# Nanobody replacements against a ChrR-like cupin domain

The starting design was a 121-residue nanobody, modelled with all three CDR loops against a ChrR-like cupin domain-containing protein from Myxococcia. All structures and binding effects here were computed, not measured, and may be mistaken.

Target: MATYTSDKSYTAQTEDMPWACAPTAGISFKSLRFDPLTGAGAVLIHMTPNSVYPRHIAHGGMDLLVVDGSVTYIGSLVGRGGFIHVPPGTEHEPTSASGCVLYATFAGKVENLHNLWSPRAPAAG

Starting nanobody: QVQLQESGGGLVQAGGSLRLSCAASGRTFLIYTMGWFRQAPGTEREFVAAINKQFGPTYYADSVKGRFTISIDKAKNTVYLQMNSLKPEDTAVYYCAALLQFGVFDYEWYWGQGTQVTVSS

Co-folded model of the target and the binder:
Amino acid sequence: MATYTSDKSYTAQTEDMPWACAPTAGISFKSLRFDPLTGAGAVLIHMTPNSVYPRHIAHGGMDLLVVDGSVTYIGSLVGRGGFIHVPPGTEHEPTSASGCVLYATFAGKVENLHNLWSPRAPAAG
Amino acid sequence: QVQLQESGGGLVQAGGSLRLSCAASGRTFLIYTMGWFRQAPGTEREFVAAINKQFGPTYYADSVKGRFTISIDKAKNTVYLQMNSLKPEDTAVYYCAALLQFGVFDYEWYWGQGTQVTVSS
């Protein structure tokens, strides 16, 4: 079994990092950490006003902190400083009328459900 | 979609050194991490070392820690593996690998063709 571990700390000023565009319109991101062996990681997500993050499943769960703006999750409006816990295996599709920046951390693979939401989704392989 | 070209493999005596190189071309702006895996006959491909392109931290398998050093020339999108104090058990095909990020949660490994490293006793 391959082992992929780091014992070194690092820091980043995320405002100095460029946003990368996601395939989904209105979504961009900054990757902060990703372990390709487990699928665990951390990311900043920017959602433009009136955007929807496409339906997905967080197999290892996900915690979100609203860094800026607001997001609607399962009918609840969550603003800056607000926290969302997504249990492992939960399917969700957050939306943002105002636009937002989210910090997300996840403990395993996050699976996109491309066939349910976007004509721009990558062709099945 | 990246292409990876390895070089630097060969035959070396135990205790010796080799330096592997891997140049990436194509959509290199998508590269999140570059690294090396290896595979000996009859075994699974195993992780050797990786370097995060953006932040710079390095990662090593326990079996090579202290003997191998990974580095990157970001301008050339080229990763290097300096292998010192080589042992016969380091004998394997070494594959350059690039982890590309296509979306918020969408990562995919791309592989080179491999380069043979043989360490004789």

Numbering runs sequentially along each chain, not by an antibody scheme. CDR2 and the adjacent framework lay along the target's N-terminal stretch, CDR1 met target Ser31 and Phe34, and CDR3 reached across the strands to target Met62 and Phe106.

All replacements were in the nanobody. Each design was built from and compared with the best so far, called the parent.

## CDR3 and the edge of CDR2

The first design combined Pro57→Val and Tyr107→Phe. The proline had touched target Tyr10, while the tyrosine had hydrogen-bonded to target Ser31 and rested against Phe34. It outperformed the start in silico and became the parent. Both nonpolar contacts survived without the hydrogen bond, suggesting that bond was dispensable, though neither replacement could be credited alone.

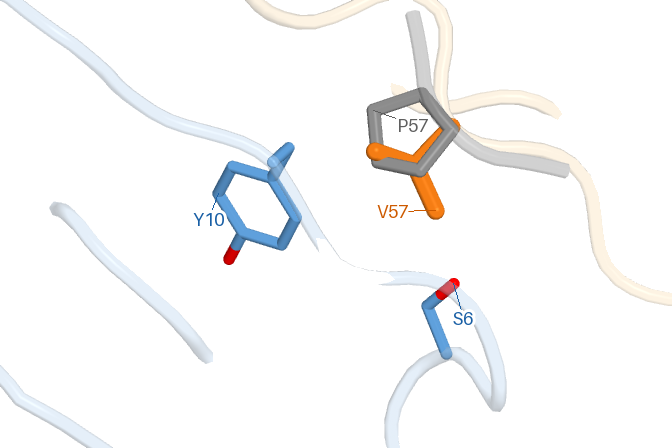
Pro57→Val near target Ser6 and Tyr10, with the old side chain gray, the new one orange and target residues blue. Only one of the repeated predictions is pictured each time, with dashes for its possible hydrogen bonds; a bond that most other predictions lack is treated as absent in the text.

Phe105→Ile came with Tyr110→Gln. Phe105 had nestled among target Tyr53, Met62, Phe106 and Val110, whereas Tyr110 had no lasting contact. The modelled interface deteriorated. Isoleucine kept only target Phe106 and Val110, perhaps underfilling the pocket, although Gln110, also out of contact, could have contributed.

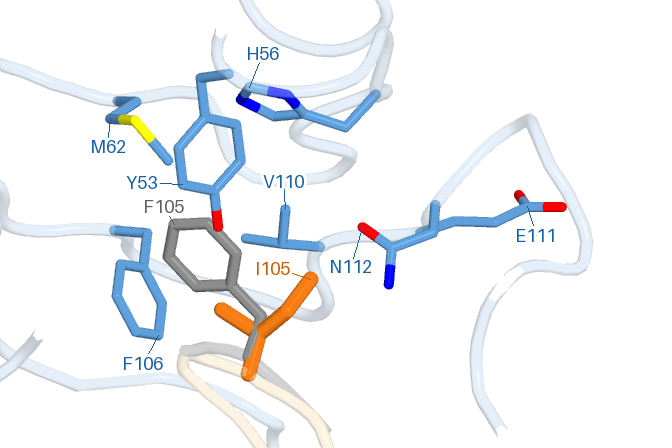
Phe105→Ile among target Tyr53, Met62, Phe106 and Val110.

Gln101→Tyr changed a residue that had touched target Phe29 and hydrogen-bonded to Ser31. This was computed to be unfavorable. The tyrosine met target Ala20 and Phe29, the pose shifted, and nanobody Tyr32 took up a bond to Ser31. The ring was probably an awkward fit in the glutamine's place.

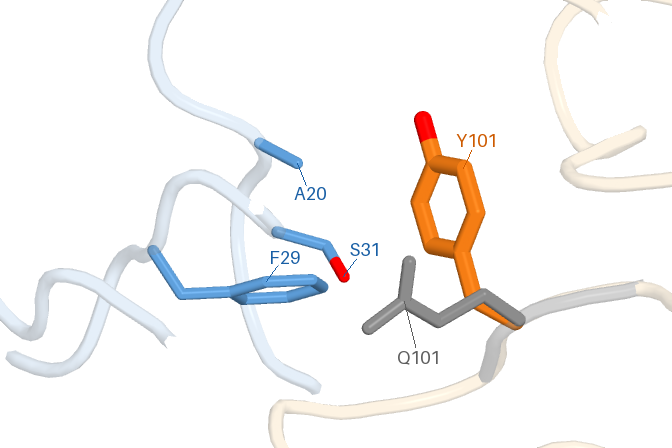
Gln101→Tyr beside target Ala20, Phe29 and Ser31.

Leu99→Val, Gly103→Arg, Phe107→Leu and Tyr110→Leu were made together. Leu99 had touched target Phe34 and Pro36, Phe107 had touched Phe34, Gly103 had grazed Pro23 and Phe29, and Tyr110 had no stable partner. The design underperformed badly in silico. In a shifted pose, Arg103 bonded to target Ser118 and Leu107 added Pro36 and Gly39, but Val99 lost Pro36. Nanobody Gln101 and Val104 also left target Phe29, so the gains apparently did not offset the disturbed packing.

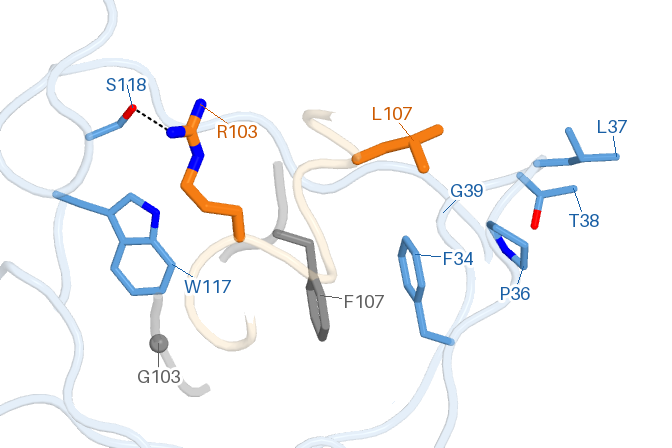
Phe107→Leu and Gly103→Arg near target Phe34, Pro36 and Ser118, with the old binder laid onto the new pose.

Phe102→Val and Phe107→Val shrank two rings, the first having brushed target Pro23 and Trp117, the second having leaned on Phe34. By the model, this design was much less likely to bind. Val107 still reached target Phe34, but nanobody Leu99 no longer did, hinting that the larger side chains had supported the loop.

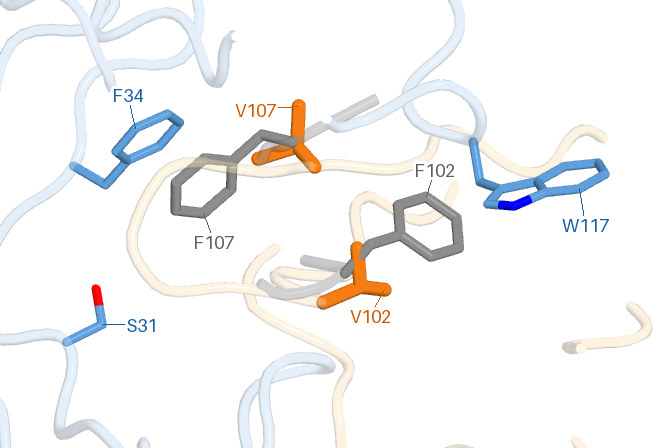
Phe102→Val and Phe107→Val with target Ser31, Phe34 and Trp117.

## CDR1 and CDR3 across the strands

Another design joined Tyr32→Asp, Phe102→Glu, Glu108→Asp and Trp109→Tyr. Tyr32 had contacted target Ser31 and Phe34, bonding to the latter's backbone. Phe102 had skimmed target Pro23 and Trp117, Glu108 had touched Pro119, and Trp109 had met Pro36. The combination was computed to be unfavorable. The pose moved, Asp32 and Glu102 made only glancing contacts, Asp108 made none, and Tyr109 turned to target Trp117. Trading rings for acids plausibly cost nonpolar packing.

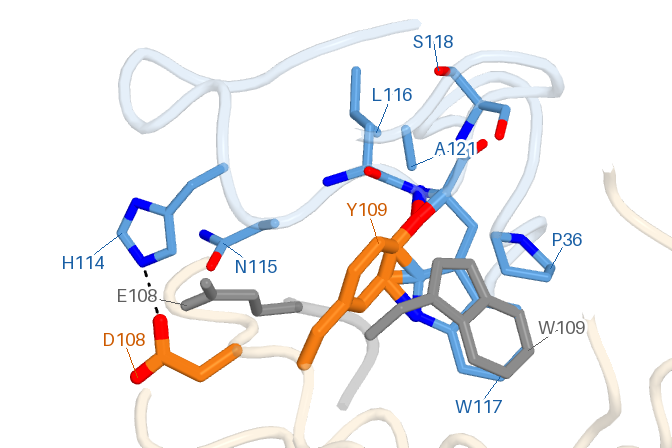
Trp109→Tyr and Glu108→Asp near target Pro36, Trp117 and Ser118.

Phe105→Ile was then tried alone, again removing the ring from target Tyr53, Met62, Phe106 and Val110. It underperformed the parent in silico. Isoleucine reached only target Val110 and Asn112, suggesting that this pocket needed the length and flat face of a ring as well as hydrophobicity.

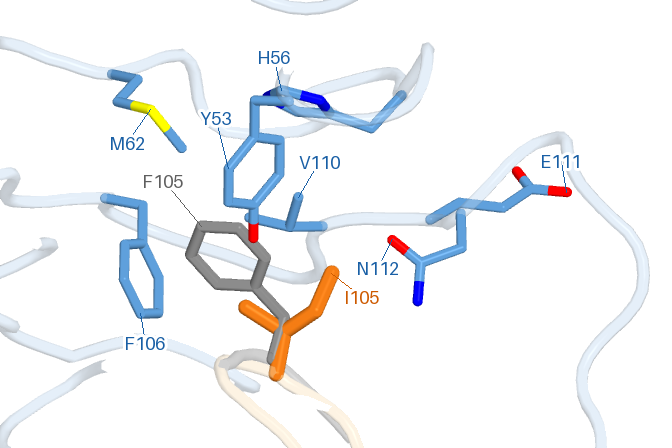
Phe105→Ile with target Tyr53, Met62, Phe106, Val110 and Asn112.

Leu99→Arg and Phe107→Val altered two residues that had shared target Phe34, with Leu99 also touching Pro36. The modelled interface deteriorated sharply. As the pose shifted, Arg99 kept only Phe34, Val107 moved to target Lys109, and nanobody Tyr32 lost its backbone bond. A charge and a smaller side chain probably suited this nonpolar patch poorly.

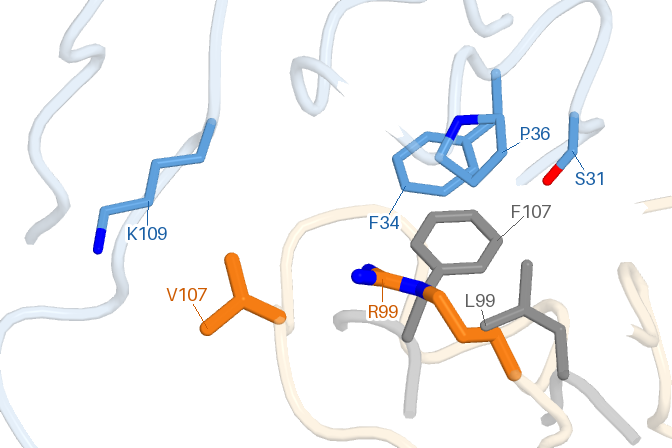
Leu99→Arg and Phe107→Val near target Phe34, Pro36 and Lys109.

Tyr32→Lys was paired with Leu99→Arg, replacing residues that had spanned target Ser31, Phe34 and Pro36. The pair was computed to be strongly unfavorable. Lys32 found no lasting partner, Arg99 held only Phe34, and in the altered pose nanobody Gln101 lost its bond to Ser31. Two positive charges may have been costly beside the target's aromatic ring.

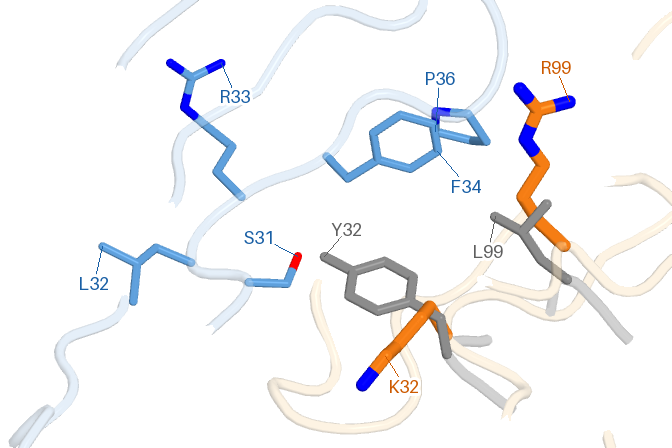
Tyr32→Lys and Leu99→Arg beside target Ser31, Arg33, Phe34 and Pro36.

## CDR2 and its neighboring loops

Phe55→Ile came with Gln101→Ile. Phe55 had lain against target Tyr10, Ala12, Met17 and Leu32, and Gln101 against Phe29 and Ser31. The model rated this design less likely to bind. Ile55 fell short of target Leu32, Ile101 could not hydrogen-bond to Ser31, and nanobody Tyr32 lost its backbone bond. Any of these losses might have mattered.

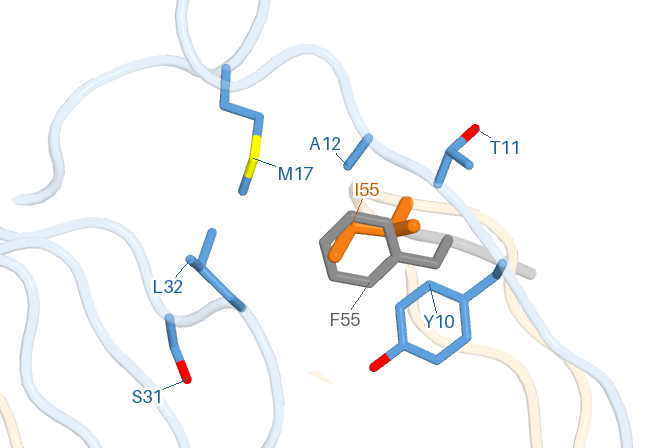
Phe55→Ile among target Tyr10, Ala12, Met17 and Leu32.

Tyr59→Phe and Gly103→Asp changed a ring that had touched target Thr5 and Ser6 and a glycine at the fringe of Pro23 and Phe29. The design performed about equally in silico, and the parent stayed. Phe59 added target Tyr4, Asp103 met Pro23, and nanobody Asp106 and Glu108 formed salt bridges with target Arg120. Such exposed charge pairs often give little net benefit.

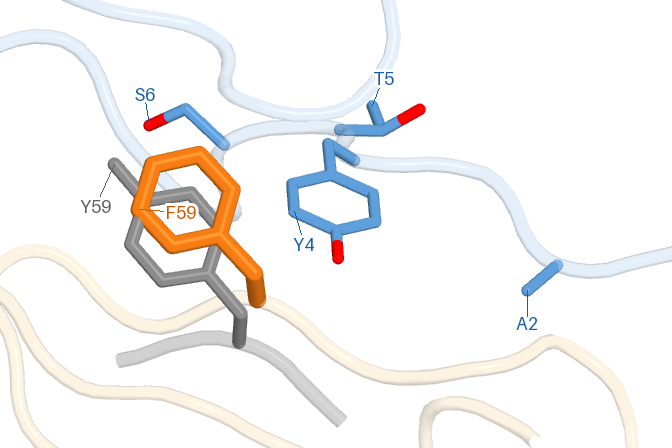
Tyr59→Phe alongside target Tyr4, Thr5 and Ser6.

Tyr32→Ser removed the ring that had touched target Ser31 and Phe34 and bonded to the Phe34 backbone. The modelled interface improved, making this the parent. Ser32 had no persistent contact, but the nanobody resettled: its Phe47 met target Leu37, its Tyr59 reached Pro36 and took over the backbone bond, and its Gln101 let go of Ser31. Similar rearrangements had accompanied poorer designs, so the contacts did not explain the gain.

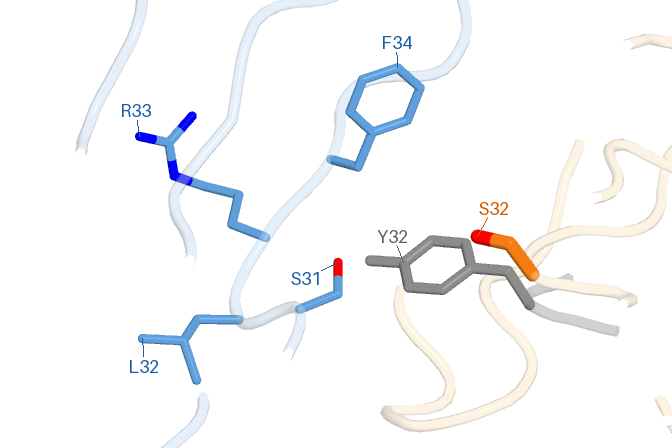
Tyr32→Ser beside target Ser31, Arg33 and Phe34.

Phe29→Gln, Phe55→Arg, Val57→Ile and Asp106→Thr followed. Nanobody Phe29 had no steady partner, Phe55 had filled the patch around target Met17, Val57 had touched Tyr10, and Asp106 had bonded to Asn112. By the model, binding became far less likely. No reliable placement emerged, so new contacts could not be read. Arginine in a nonpolar patch was one suspect among several.

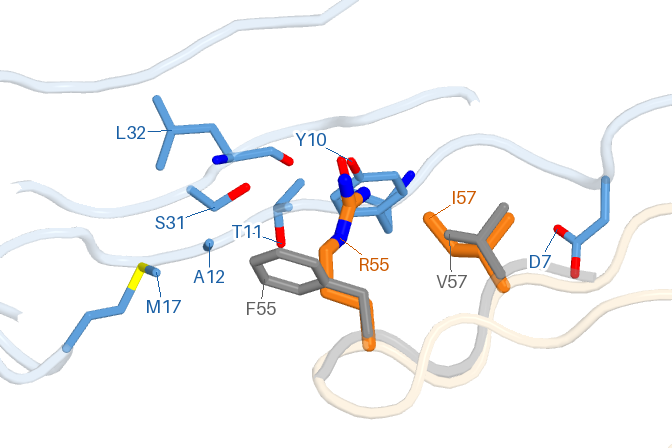
Phe55→Arg and Val57→Ile near target Tyr10, Met17 and Leu32, with the variant laid onto the earlier design's pose.

Phe102→Leu replaced a ring that had only brushed target Pro23. It was computed to be roughly neutral and was not kept. Leucine grazed target Pro23 and Arg120, consistent with a peripheral position.

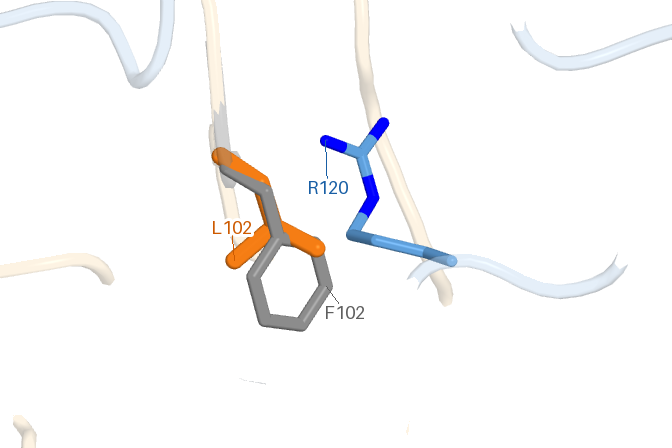
Phe102→Leu near target Arg120.

## Where CDR1 and CDR2 meet the target

Leu30→Ser, Ser32→Phe, Asn52→Leu and Phe102→Leu were combined. The first three positions had lacked stable contacts, and Phe102 had skimmed target Pro23. This design outperformed the parent in silico and replaced it. Phe32 covered target Ser31, Arg33 and Phe34, and Leu52 met Tyr4 and Tyr10, while Ser30 stayed free and Leu102 marginal. The pose shifted, giving up the contacts gained with Ser32 but bringing nanobody Phe29 onto target Pro18 and Ala20, and nanobody Thr33 into a hydrogen bond with target Tyr4. Added nonpolar packing probably helped, though the credit was shared.

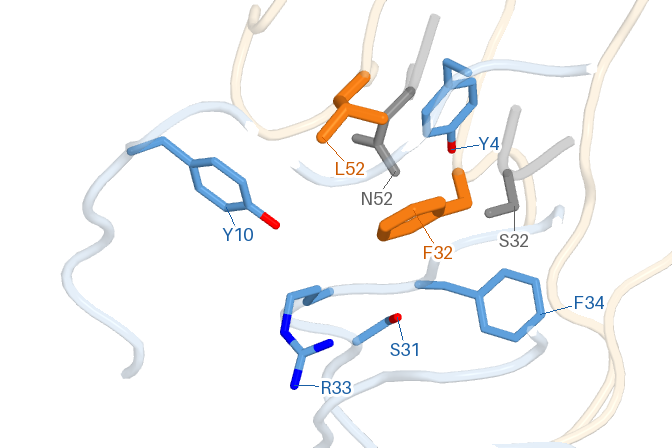
Ser32→Phe and Asn52→Leu with target Tyr4, Tyr10, Ser31, Arg33 and Phe34.

Phe55→Gly stripped away the side chain lying against target Tyr10, Ala12, Met17 and Leu32. The modelled interface deteriorated. Glycine held nothing, nanobody Leu52 lost target Tyr4, and Leu99 lost Pro36. The ring had probably both filled the patch and steadied the pose.

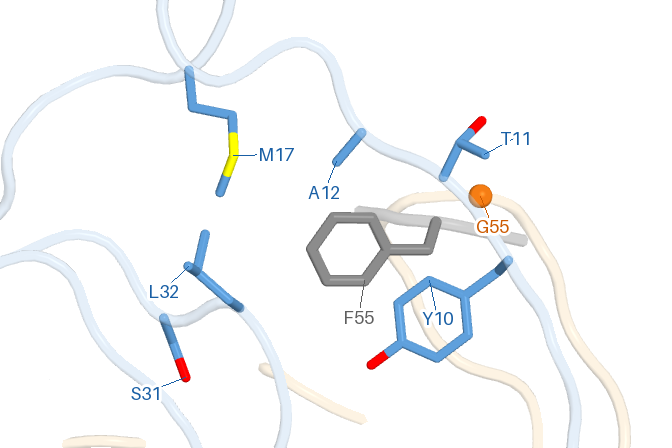
Phe55→Gly opposite target Tyr10, Ala12, Met17 and Leu32.

Phe32→Glu put an acid where the ring had covered target Ser31, Arg33 and Phe34. The design underperformed by a wide margin in silico. Glutamate kept only Phe34, forming no salt bridge with target Arg33, and the pose moved, undoing the contacts of nanobody Phe29 and the Thr33 hydrogen bond. Since serine had been tolerated here earlier, an unpaired charge may have mattered beyond the loss of the ring.

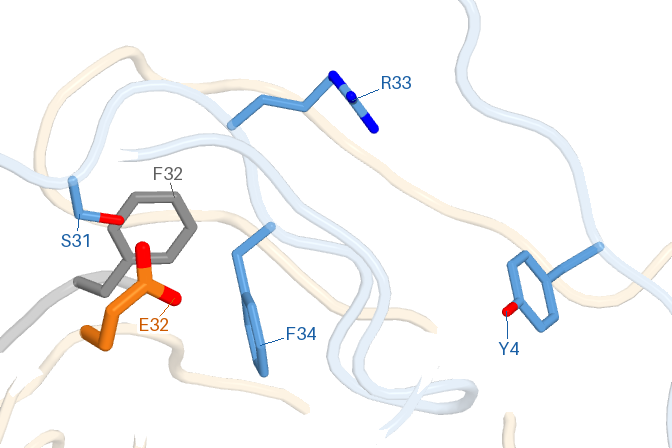
Phe32→Glu near target Tyr4, Ser31, Arg33 and Phe34.

## The whole interface

The best design carried Leu30→Ser, Tyr32→Phe, Asn52→Leu, Pro57→Val, Phe102→Leu and Tyr107→Phe. It far outperformed the start in silico, with a confidently predicted interface.

Final nanobody: QVQLQESGGGLVQAGGSLRLSCAASGRTFSIFTMGWFRQAPGTEREFVAAILKQFGVTYYADSVKGRFTISIDKAKNTVYLQMNSLKPEDTAVYYCAALLQLGVFDFEWYWGQGTQVTVSS

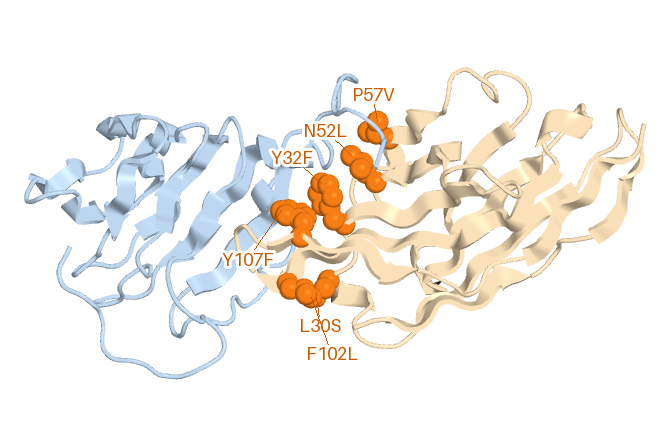
The final complex, with the target pale blue, the nanobody pale orange and side chains differing from the start as orange spheres.

## What the target wanted from a binder

The predictions favored aromatic rings in two nonpolar sites: nanobody Phe105 among target Tyr53, Met62, Phe106 and Val110, and nanobody Phe55 against target Tyr10, Ala12, Met17 and Leu32. Around target Phe34, they favored uncharged packing from the nanobody's Phe32, Leu99 and Phe107. Nanobody Leu52 and Val57 supplied aliphatic contact with target Tyr10, though neither was tested alone. Glutamine, able to bond to target Ser31, was preferred at nanobody position 101, while position 102 accepted phenylalanine or leucine.

The predictions argued against shrinking the rings at nanobody positions 55 and 105, a bulky ring at 101, and acid at 32. With less certainty, because other replacements came along, they also disfavored positive charge at 32, 55 or 99 and smaller side chains at 107.